Reading an antibody interface, mutation by mutation

The target is a winged helix-turn-helix transcriptional regulator from Belliella kenyensis, or possibly one domain of it: MKSNHGHFKIQSNWISYNDTQKKILQHLFYHNQATISELVEVTGINDKTVRLYLNQFIDNEKVIDRLSDKQRDKNAKYAFKKL

The starting binder is an antibody Fv: VH: EVQLQESGPSLVKPSQTLSLTCSVTGDSITSYPWSWIRKFPGNKLEYMGYIMRRGSADYHPSLKSRISITRDTSKNQYYLQLNSVTTEDTATYYCASDHADVWGAGTTVTVSS VL: DIVLTQSPATLSVTPGDSVSLSCRASQSVIGFLHWYQQKSHESPRLLIKYASERVSGIPSRFSGSGSGTDFTLSINSVETEDFGMYFCQQAARSPTTFGGGTKLEIK

Structure prediction before any mutation:
């Protein structure tokens, strides 16, 4: 049986992701977590678009968690969902 | 066009510090991360570490106690310092950027008495 | 550290042959695997990123496939300029690591 549903889902969908999505996923996988500011830096894309992709990973694919409350949005960390 | 060129000594004595410079043209070293990689005799490649846009660095764990990667943004250069070298540090040293998909030509450093 | 094992160590071929080079990871790297070519007296050149994405300017005879732990670089109809070393690199986990290489040489 699979040990991490999120990792298998990302792996099975790999071809369908664009370059920006792959950079976001790579950075989160490599560093375990990141803020919006860090993801903007690695992708070179504005924060609205980075947030859009993160929300898709959180809400649609359910592979990423937001690790902060609402009142610390600029310091919010994002990471792969734990099993 | 981004170009990278390594410079420094070709011979260093054991226990000394190896110091190399990477000169970058065609882009700013503050735009994305820049790395050092070495190739040992026998074709083994080792990723030594990189310096981030904000100036902090991340290092290979086996080198962490004796490596430093720094930069001078006014000269558009970044540097490798490897302390306490041994003959096992003999290698060709490359500067590189994954973002620009570019490597320098490499500089061979021999550690010998 | 994630160990990348490349096989075969040496692959002797005639121009026009089609070949496959293997890279196997000690644990899953998902799709965060890259392929480099290094010819004699040259620096490495990135061929394939993220397992299957050919870098701009790389001939279409090069392709990459695989995910997880098992990856392949394929060269359809080897040309004389293709001889040299091929390395895989994982960028999934710190520290980033390289395979030991496959030497592609003329038979």
């Amino acid at each position: 049986m699979k040990s991490n549903h999120g990792h298998f889902k990302i792996q099975s969908n790999w071809i369908s992701y664009n370059d920006t999505q792959k950079k976001i996923l790579q950075h989160l996988f490599y560093h375990n977590q990141a803020t919006i500011s860090e993801l903007v830096e690695v992708t070179g894309i504005n924060d609205k678009t980075v947030r859009l992709y993160l929300n898709q990973f959180i809400d649609n694919e359910k592979v990423i968690d937001r690790l902060s409350d609402k009142q610390r949005d600029k310091n919010a960390k994002y990471a792969f969902k734990k099993l | 066009e981004v170009q990278l060129q390594e410079s420094g000594p070709s011979l260093v004595k054991p226990s000394q510090t190896l110091s190399l410079t990477c000169s970058v043209t065609g882009d700013s070293i503050t735009s994305y991360p820049w790395s050092w990689i070495r190739k040992f005799p026998g074709n083994k490649l080792e990723y030594m570490g990189y310096i981030m846009r904000r100036g902090s660095a991340d290092y290979h764990p086996s080198l962490k106690s004796r490596i430093s990667i720094t930069r001078d943004t006014s000269k558009n250069q970044y540097y490798l310092q490897l302390n306490s070298v041994t003959t096992e540090d003999t290698a060709t040293y490359y500067c590189a950027s994954d973002h620009a998909d570019v490597w320098g030509a490499g500089t061979t450093v021999t550690v010998s008495s | 550290d994630i160990v990348l094992t490349q096989s075969p160590a040496t692959l002797s071929v005639t121009p026009g042959d089609s070949v496959s080079l293997s890279c196997r990871a000690s644990q899953s790297v998902i799709g965060f695997l890259h392929w480099y070519q290094q010819k004699s007296h040259e620096s490495p050149r990135l061929l394939i990123k993220y397992a299957s994405e050919r870098v701009s300017g790389i001939p279409s005879r090069f392709s990459g496939s695989g995910s997880g732990t098992d990856f392949t670089l394929s060269i359809n109809s080897v040309e004389t300029e293709d001889f040299g070393m091929y390395f895989c690199q994982q960028a999934a986990r710190s520290p980033t690591t390289f395979g030991g290489g496959t030497k592609l040489e003329i038979k």

Binder residues carry the prefix HC (heavy chain) or LC (light chain) and are numbered sequentially along each chain. Residues without a prefix belong to the target.

The site is mostly helical. It offers aromatic side chains (Trp14, Phe29, Tyr30), polar ones (Gln26, His31) and charges (Asp19, Lys22, Lys23, Glu41). Initially the LC covers the aromatic region, while HC CDR-H2 reaches Glu41. All structures here, and all verdicts on binding, come from computation rather than measurement. Each trial modifies the current lead, at first the starting design, and is compared with it.

Trial 1. The LC receives asparagine in place of Gly31 and tyrosine in place of Phe32 in its CDR-L1, and valine in place of its Pro95. LC Phe32 packs against Trp14, Leu25, Gln26 and Phe29, while LC Gly31 grazes Trp14 and LC Pro95 grazes Tyr30. Predicted binding is sharply reduced, and no reliable complex emerges. The added hydroxyl may suit this largely nonpolar pocket poorly, though either companion mutation could contribute.

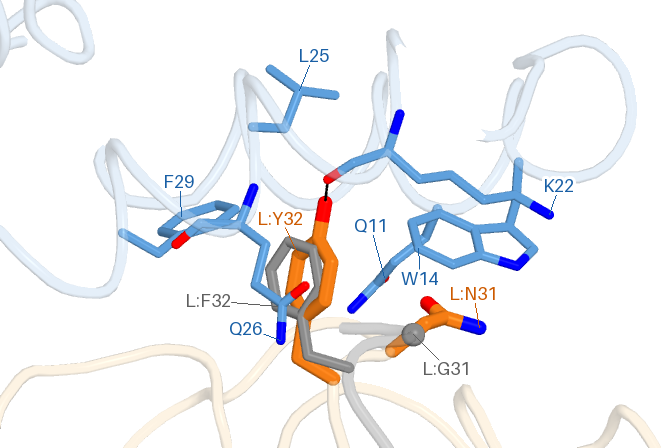
LC Phe32 to tyrosine and LC Gly31 to asparagine near Trp14, Leu25, Gln26 and Phe29, with old side chains gray, new ones orange and target residues blue. In every panel, a dashed line is a polar contact in that particular model; some don't hold up in repeat predictions, and the text doesn't count them.

Trial 2. Tyrosine goes in place of HC Arg54, which forms a salt bridge with Glu41, and proline in place of LC Ala92, which rests on Phe29. The result is greatly reduced predicted binding, with the binder's placement uncertain. Tyrosine cannot supply the charge pair, and proline, rigid and lacking a backbone NH, may distort CDR-L3.

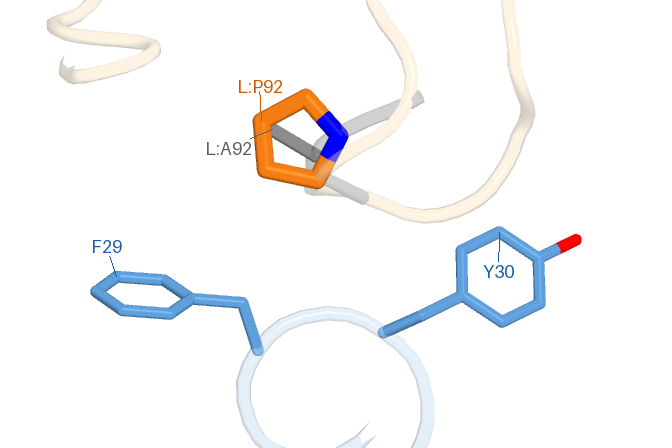
LC Ala92 to proline, beside Phe29 and Tyr30.

Trial 3. This variant has glutamine in place of LC Ile30, asparagine in place of LC Ser52 and valine in place of LC Thr96. The isoleucine packs against His7, Ile10, Gln11, Trp14 and Phe29; the other two only brush Ile15 and Tyr30, respectively. Predicted binding is much reduced, and the model settles on no dependable arrangement. Putting a polar amide at a well-packed hydrophobic position is the likeliest cause.

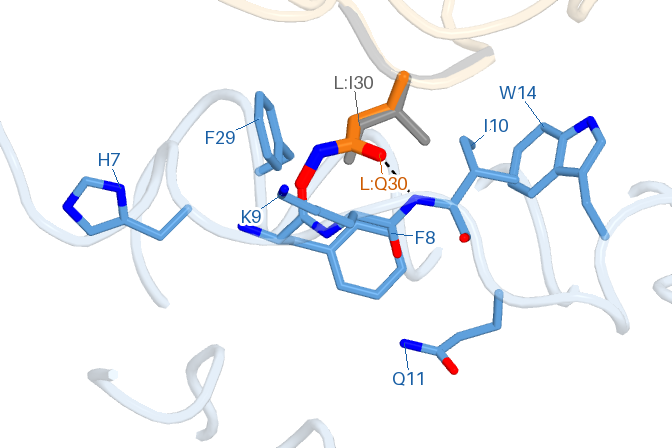
LC Ile30 to glutamine, with His7, Ile10, Gln11, Trp14 and Phe29.

Trial 4. We put glutamine in place of LC Gly31, leucine in place of LC Ala92 and asparagine in place of LC Ser94. The old residues graze Trp14, pack on Phe29 and pack on Tyr30, respectively. Predicted binding is improved, and this becomes the current lead.

LC Gln31 now lies against Trp14. LC Leu92 keeps the Phe29 contact and makes a backbone-to-backbone hydrogen bond with Tyr30, which also bonds to LC Asn94 and the LC Thr96 backbone. HC Tyr50 gains a hydrogen bond to His31, and HC Met52 packs on Glu41. The richer network around Tyr30 plausibly helps outweigh contacts lost by LC Ile30 and LC Tyr50, but no single mutation can be credited.

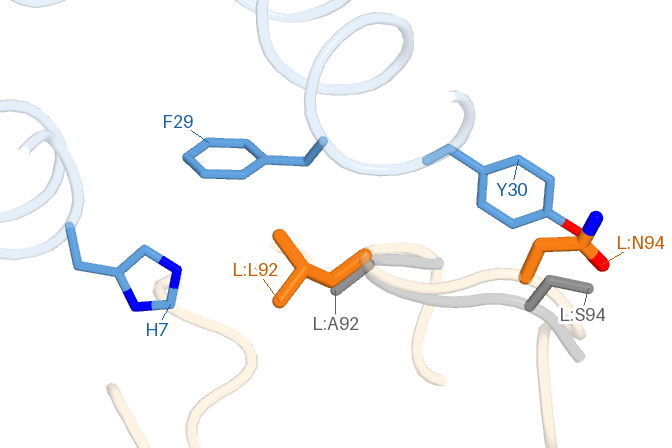
LC Ala92 to leucine and LC Ser94 to asparagine, near Phe29 and Tyr30.

Trial 5. Next come glutamate in place of HC Asp58, threonine in place of LC Ser28 and tyrosine in place of LC Phe32. HC Asp58 skims Tyr30 and His31, LC Ser28 skims His7, and LC Phe32 occupies its pocket by Trp14. Predicted binding is heavily reduced, leaving no trustworthy structure. LC Tyr32 has now failed with different companions, strengthening the suspicion that the pocket disfavors a hydroxyl.

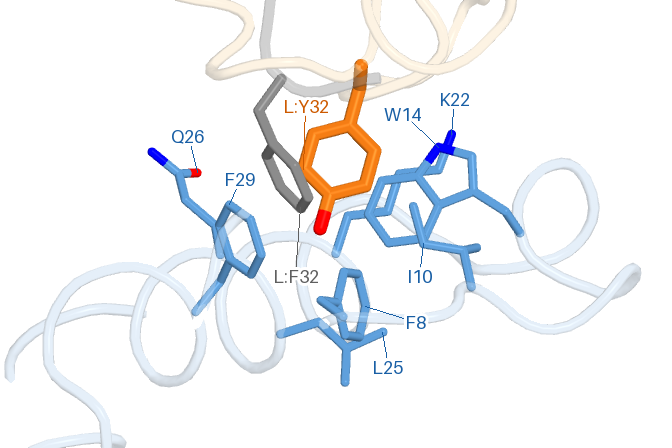
LC Phe32 to tyrosine, among Trp14, Leu25, Gln26 and Phe29.

Trial 6. Serine goes in place of HC Pro33, threonine in place of HC Ala57 and aspartate in place of LC Ala91. Only LC Ala91 has a steady target contact, a hydrogen bond from its backbone to Gln26. With predicted binding improved, all three are carried forward. LC Asp91 keeps that bond and adds packing against Gln26, whose amide is a reasonable neighbor for a carboxylate. The new HC residues make no lasting contact, so any contribution from them is probably indirect.

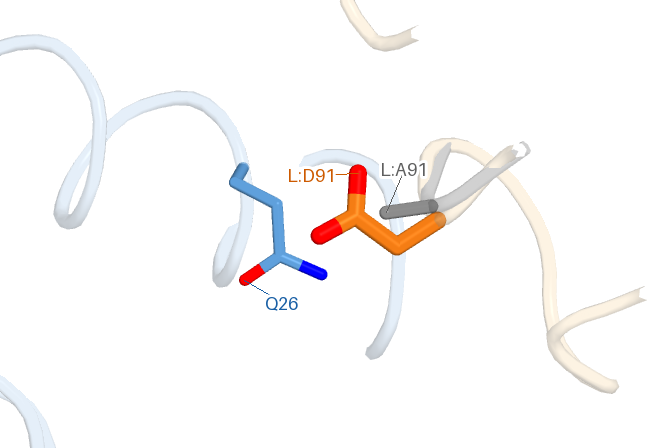
LC Ala91 to aspartate, beside Gln26.

Trial 7. Three CDR-L3 positions revert, with alanine in place of LC Asp91, alanine in place of LC Leu92 and serine in place of LC Asn94. The outgoing side chains engage Gln26, Phe29 and Tyr30, respectively. Predicted binding is reduced. The backbone bonds and Phe29 contact survive, but the packing on Gln26 and the hydrogen bond from LC position 94 to Tyr30 disappear. Together, the longer side chains seem to add useful grip.

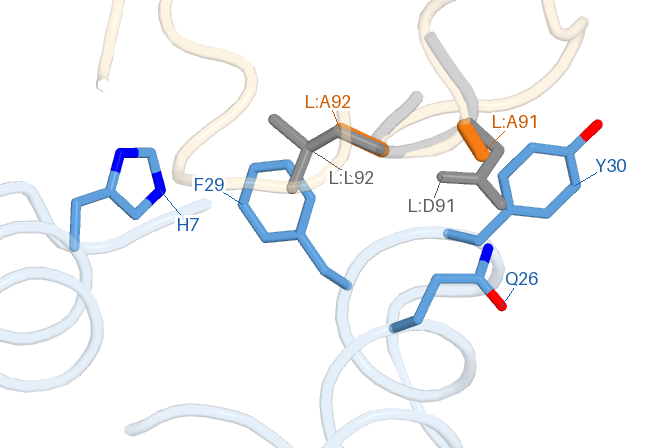
LC Leu92 and LC Asp91 each to alanine, with Gln26, Phe29 and Tyr30.

Trial 8. Here glutamine stands in place of HC Asp98, which forms a salt bridge with Lys23, and tyrosine in place of LC Asp91, which contacts Gln26. Predicted binding is essentially unchanged, and the current lead stays. HC Gln98 merely brushes Val42, while LC Tyr91 keeps the Gln26 contacts and reaches Tyr30. Extra packing may offset the lost salt bridge, or neither may matter much. LC position 91 apparently need not be acidic.

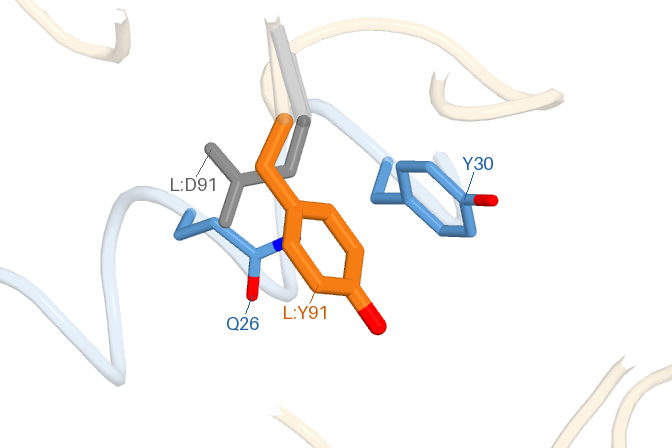
LC Asp91 to tyrosine, with Gln26 and Tyr30.

Trial 9. The mutations are arginine in place of HC Asp58, which now packs on His31, and tryptophan in place of LC Tyr50, which lies against Trp14 and Lys22. Predicted binding is strongly reduced. Yet HC Arg58 still touches His31, and LC Trp50 keeps both neighbors and adds Asp19. The contacts do not explain the loss: touching more residues need not mean fitting better.

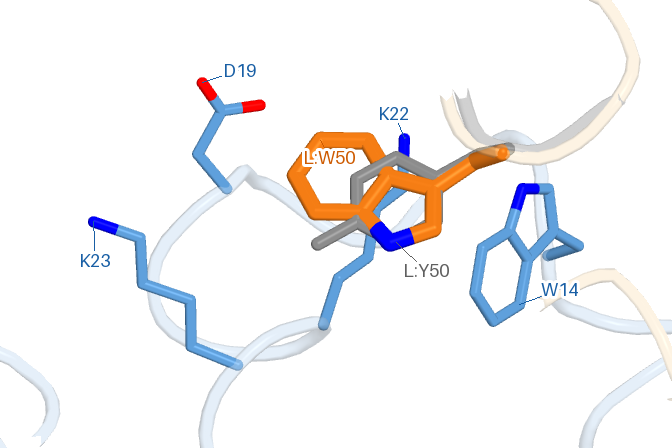
LC Tyr50 to tryptophan, near Trp14, Asp19, Lys22 and Lys23.

Trial 10. We try asparagine in place of LC Phe32, the ring against Trp14, Leu25, Gln26 and Phe29, and arginine in place of LC Pro95, at the edge of Tyr30. Predicted binding is severely reduced, and no convincing complex forms. A small amide probably underfills the pocket, although losing the proline could also unsettle CDR-L3.

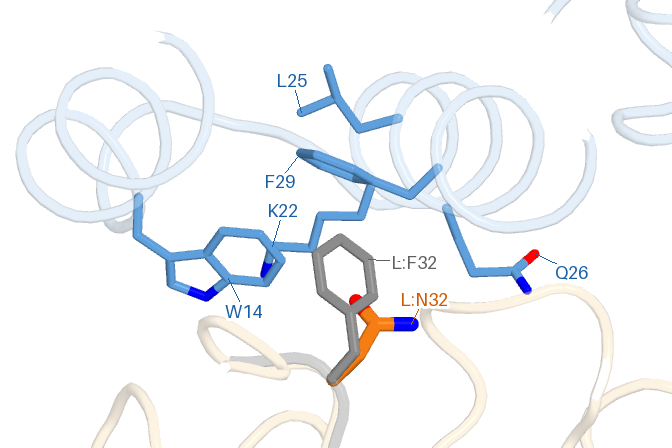
LC Phe32 to asparagine, with Trp14, Leu25, Gln26 and Phe29.

Trial 11. CDR-H2 takes valine in place of HC Arg54, packed on Glu41, and asparagine in place of HC Asp58, packed on His31. A large reduction in predicted binding follows. HC Val54 still meets Glu41, while HC Asn58 only skims Tyr30 and His31. Although the arginine shows no salt bridge in the current lead, its charge may still help near Glu41, which would also fit trial 2.

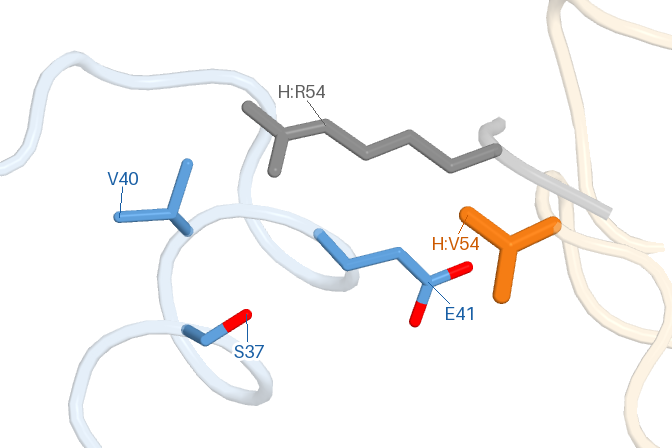
HC Arg54 to valine, near Ser37, Val40 and Glu41.

Trial 12. This trial puts tyrosine in place of HC Asp58, glycine in place of LC Gln31 and alanine in place of LC Asp91, residues that pack on His31, Trp14 and Gln26, respectively. Predicted binding is reduced. HC Tyr58 retains the His31 contact, but the two small replacements give up their packing. That loss may outweigh new hydrogen bonds from LC Ser28 to His7 and Gln11, and the return of LC Ile30 to Trp14.

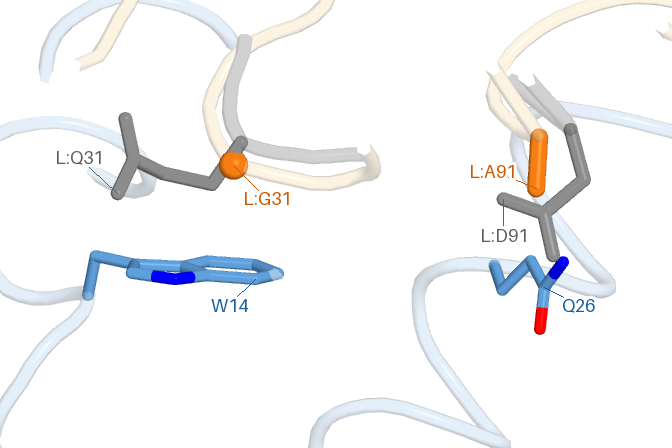
LC Asp91 to alanine and LC Gln31 to glycine, with Gln26 and Trp14.

Trial 13. Serine goes in place of HC Asp58, which lies against His31, and aspartate in place of HC Ala100, a CDR-H3 residue without steady target contact. Predicted binding is improved, making this the current lead. HC Ser58 touches Tyr30 and His31 only lightly, HC Asp100 makes no stable contact, and LC Arg93 gains a hydrogen bond to the Phe29 backbone. A smaller residue at HC position 58 may let nearby loops settle, but the contacts offer little explanation.

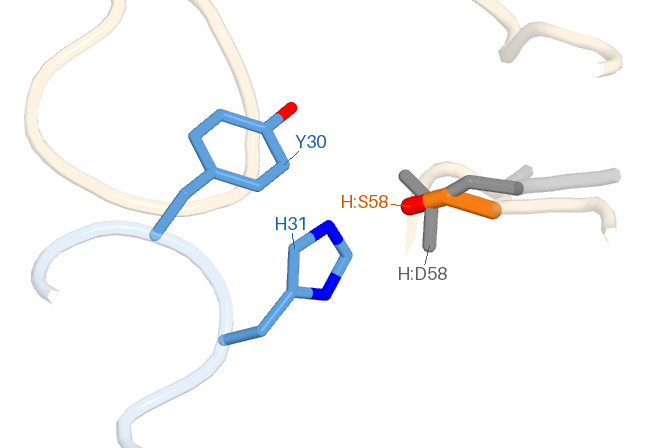
HC Asp58 to serine, beside Tyr30 and His31.

Trial 14. The variant carries tyrosine in place of HC Gly55, aspartate in place of HC Ser56 and arginine in place of LC Thr96. Both HC residues hydrogen-bond to Glu41, and LC Thr96 bonds to Tyr30 through backbone and side chain. Predicted binding is greatly reduced, and the binder docks differently. HC Tyr55 has no steady contact, HC Asp56 grazes Asn18, and LC Arg96 lands near the like-charged Lys22. Disrupting two hydrogen-bond networks, while offering Glu41 another acid, probably undoes the original fit.

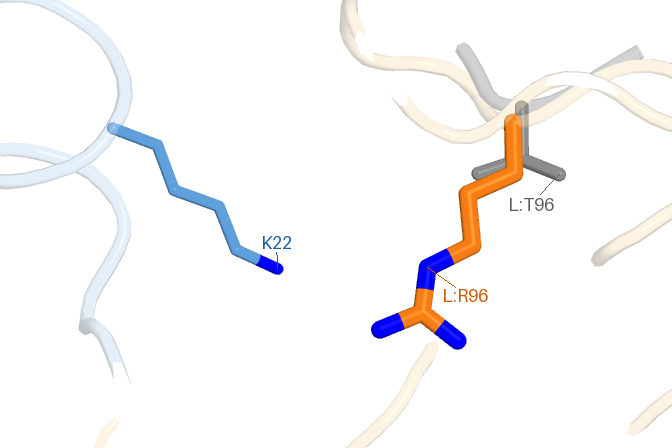
LC Thr96 to arginine, with Lys22.

Trial 15. We place arginine in place of HC Tyr50, which hydrogen-bonds to His31, and glutamine in place of HC Arg53. HC Arg53 sits near Lys23, bonds to the backbones of Glu41 and Val42, and packs on Glu41 and Gly44. Predicted binding is sharply reduced. HC Arg50 only brushes Tyr30, HC Gln53 holds Glu41 alone, and HC Met52 and HC Ser56 lose their contacts with Glu41. The arginine may brace the loop at this helix end, where backbone carbonyls welcome a positive hydrogen-bond donor.

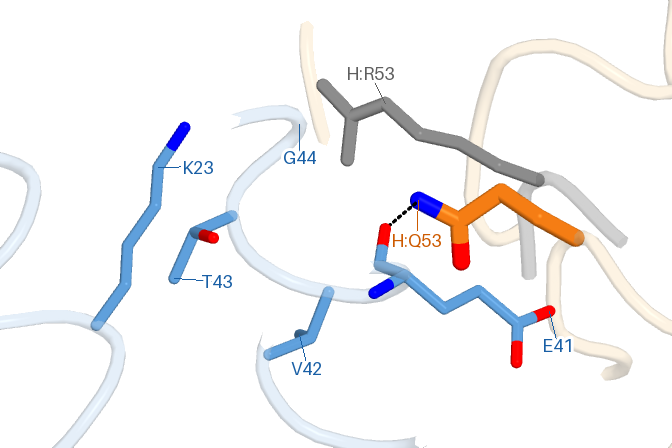
HC Arg53 to glutamine, near Lys23, Glu41, Val42 and Gly44.

Trial 16. Phenylalanine goes in place of HC Tyr50, leucine in place of HC Gly55 and lysine in place of LC Asp91. The old residues hydrogen-bond to His31, Glu41 and Gln26, respectively. Predicted binding comes out reduced. LC Lys91 preserves the Gln26 contacts, while HC Phe50 and HC Leu55 pack on His31 but lose their predecessors' hydrogen bonds. HC Arg53 also releases the Val42 backbone. Nonpolar packing seems an inadequate substitute for these bonds.

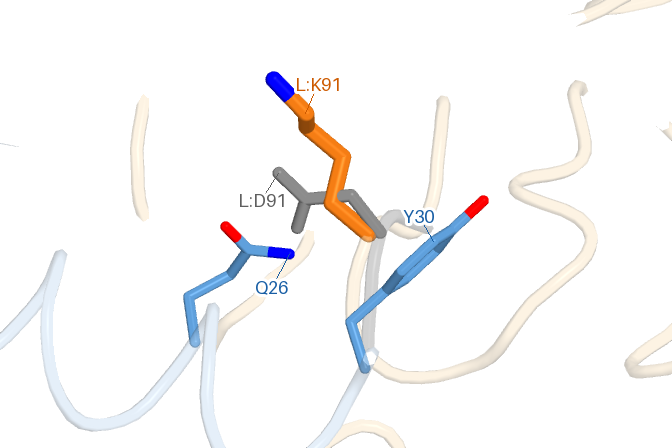
LC Asp91 to lysine, with Gln26 and Tyr30.

Trial 17. The HC receives phenylalanine in place of its Tyr50, asparagine in place of its Ser56 and glutamate in place of its Asp98. The first two hydrogen-bond to His31 and Glu41, respectively, and the third now only grazes Lys23. Predicted binding is much reduced, with no credible docked structure. Though conservative, these mutations remove both hydroxyls, which may matter where bonding geometry is exacting.

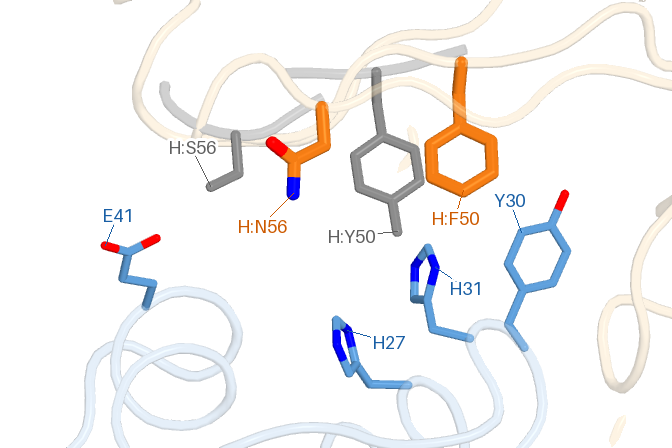
HC Tyr50 to phenylalanine and HC Ser56 to asparagine, with Tyr30, His31 and Glu41.

Trial 18. Tyrosine stands in place of HC Asp98, at the fringe of Lys23, and glycine in place of LC Leu92, which packs on Phe29 and bonds to the Tyr30 backbone. Predicted binding is about the same, so the current lead is retained. LC Gly92 keeps the backbone bond but loses the packing, and the salt bridge between LC Lys49 and Asp19 also goes. HC Tyr98 bonds to Gln26 and HC His99 packs on Lys23, perhaps compensating.

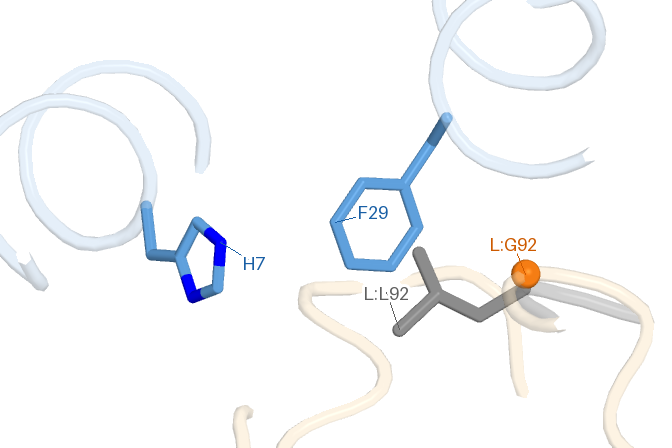
LC Leu92 to glycine, near His7 and Phe29.

The best design overall is that of trial 13, with predicted binding greatly improved over the start. It carries HC Ser33, HC Thr57, HC Ser58, HC Asp100, LC Gln31, LC Asp91, LC Leu92 and LC Asn94: VH: EVQLQESGPSLVKPSQTLSLTCSVTGDSITSYSWSWIRKFPGNKLEYMGYIMRRGSTSYHPSLKSRISITRDTSKNQYYLQLNSVTTEDTATYYCASDHDDVWGAGTTVTVSS VL: DIVLTQSPATLSVTPGDSVSLSCRASQSVIQFLHWYQQKSHESPRLLIKYASERVSGIPSRFSGSGSGTDFTLSINSVETEDFGMYFCQQDLRNPTTFGGGTKLEIK

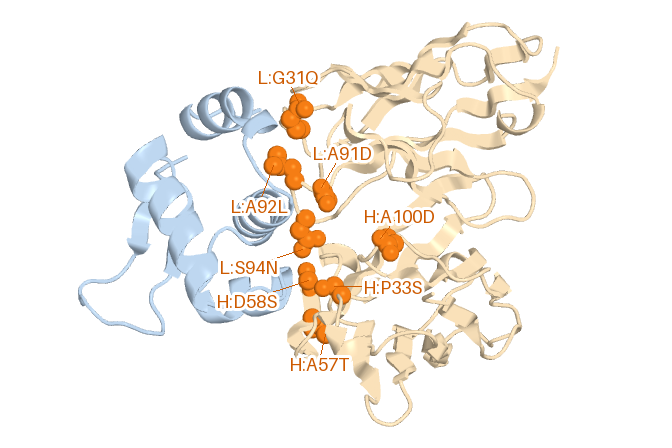
The final complex, with the target pale blue, the binder pale orange and side chains that differ from the start as orange spheres.

What does this target want? Mutations came in groups, so each preference is an inference. Around Trp14 and Phe29, the predictions favor hydrophobic packing from LC Ile30 and LC Phe32, supported by LC Gln31 and LC Tyr50. At Gln26 they favor a side chain at LC position 91 that reaches further than alanine, such as aspartate or tyrosine. At Tyr30 they favor hydrogen bonds from LC Asn94, LC Thr96 and the backbone of LC position 92, where leucine appears dispensable.

On the HC, the predictions favor the Tyr50 hydroxyl of CDR-H2 facing the target's His31, a small serine at position 58, and an intact run of HC Arg53, HC Arg54, HC Gly55 and HC Ser56 around Glu41. HC position 98 appears tolerant. They disfavor polar replacements in the hydrophobic core of the interface, proline at LC position 92, and extra bulk or lost hydrogen-bond donors in the loop that holds Glu41.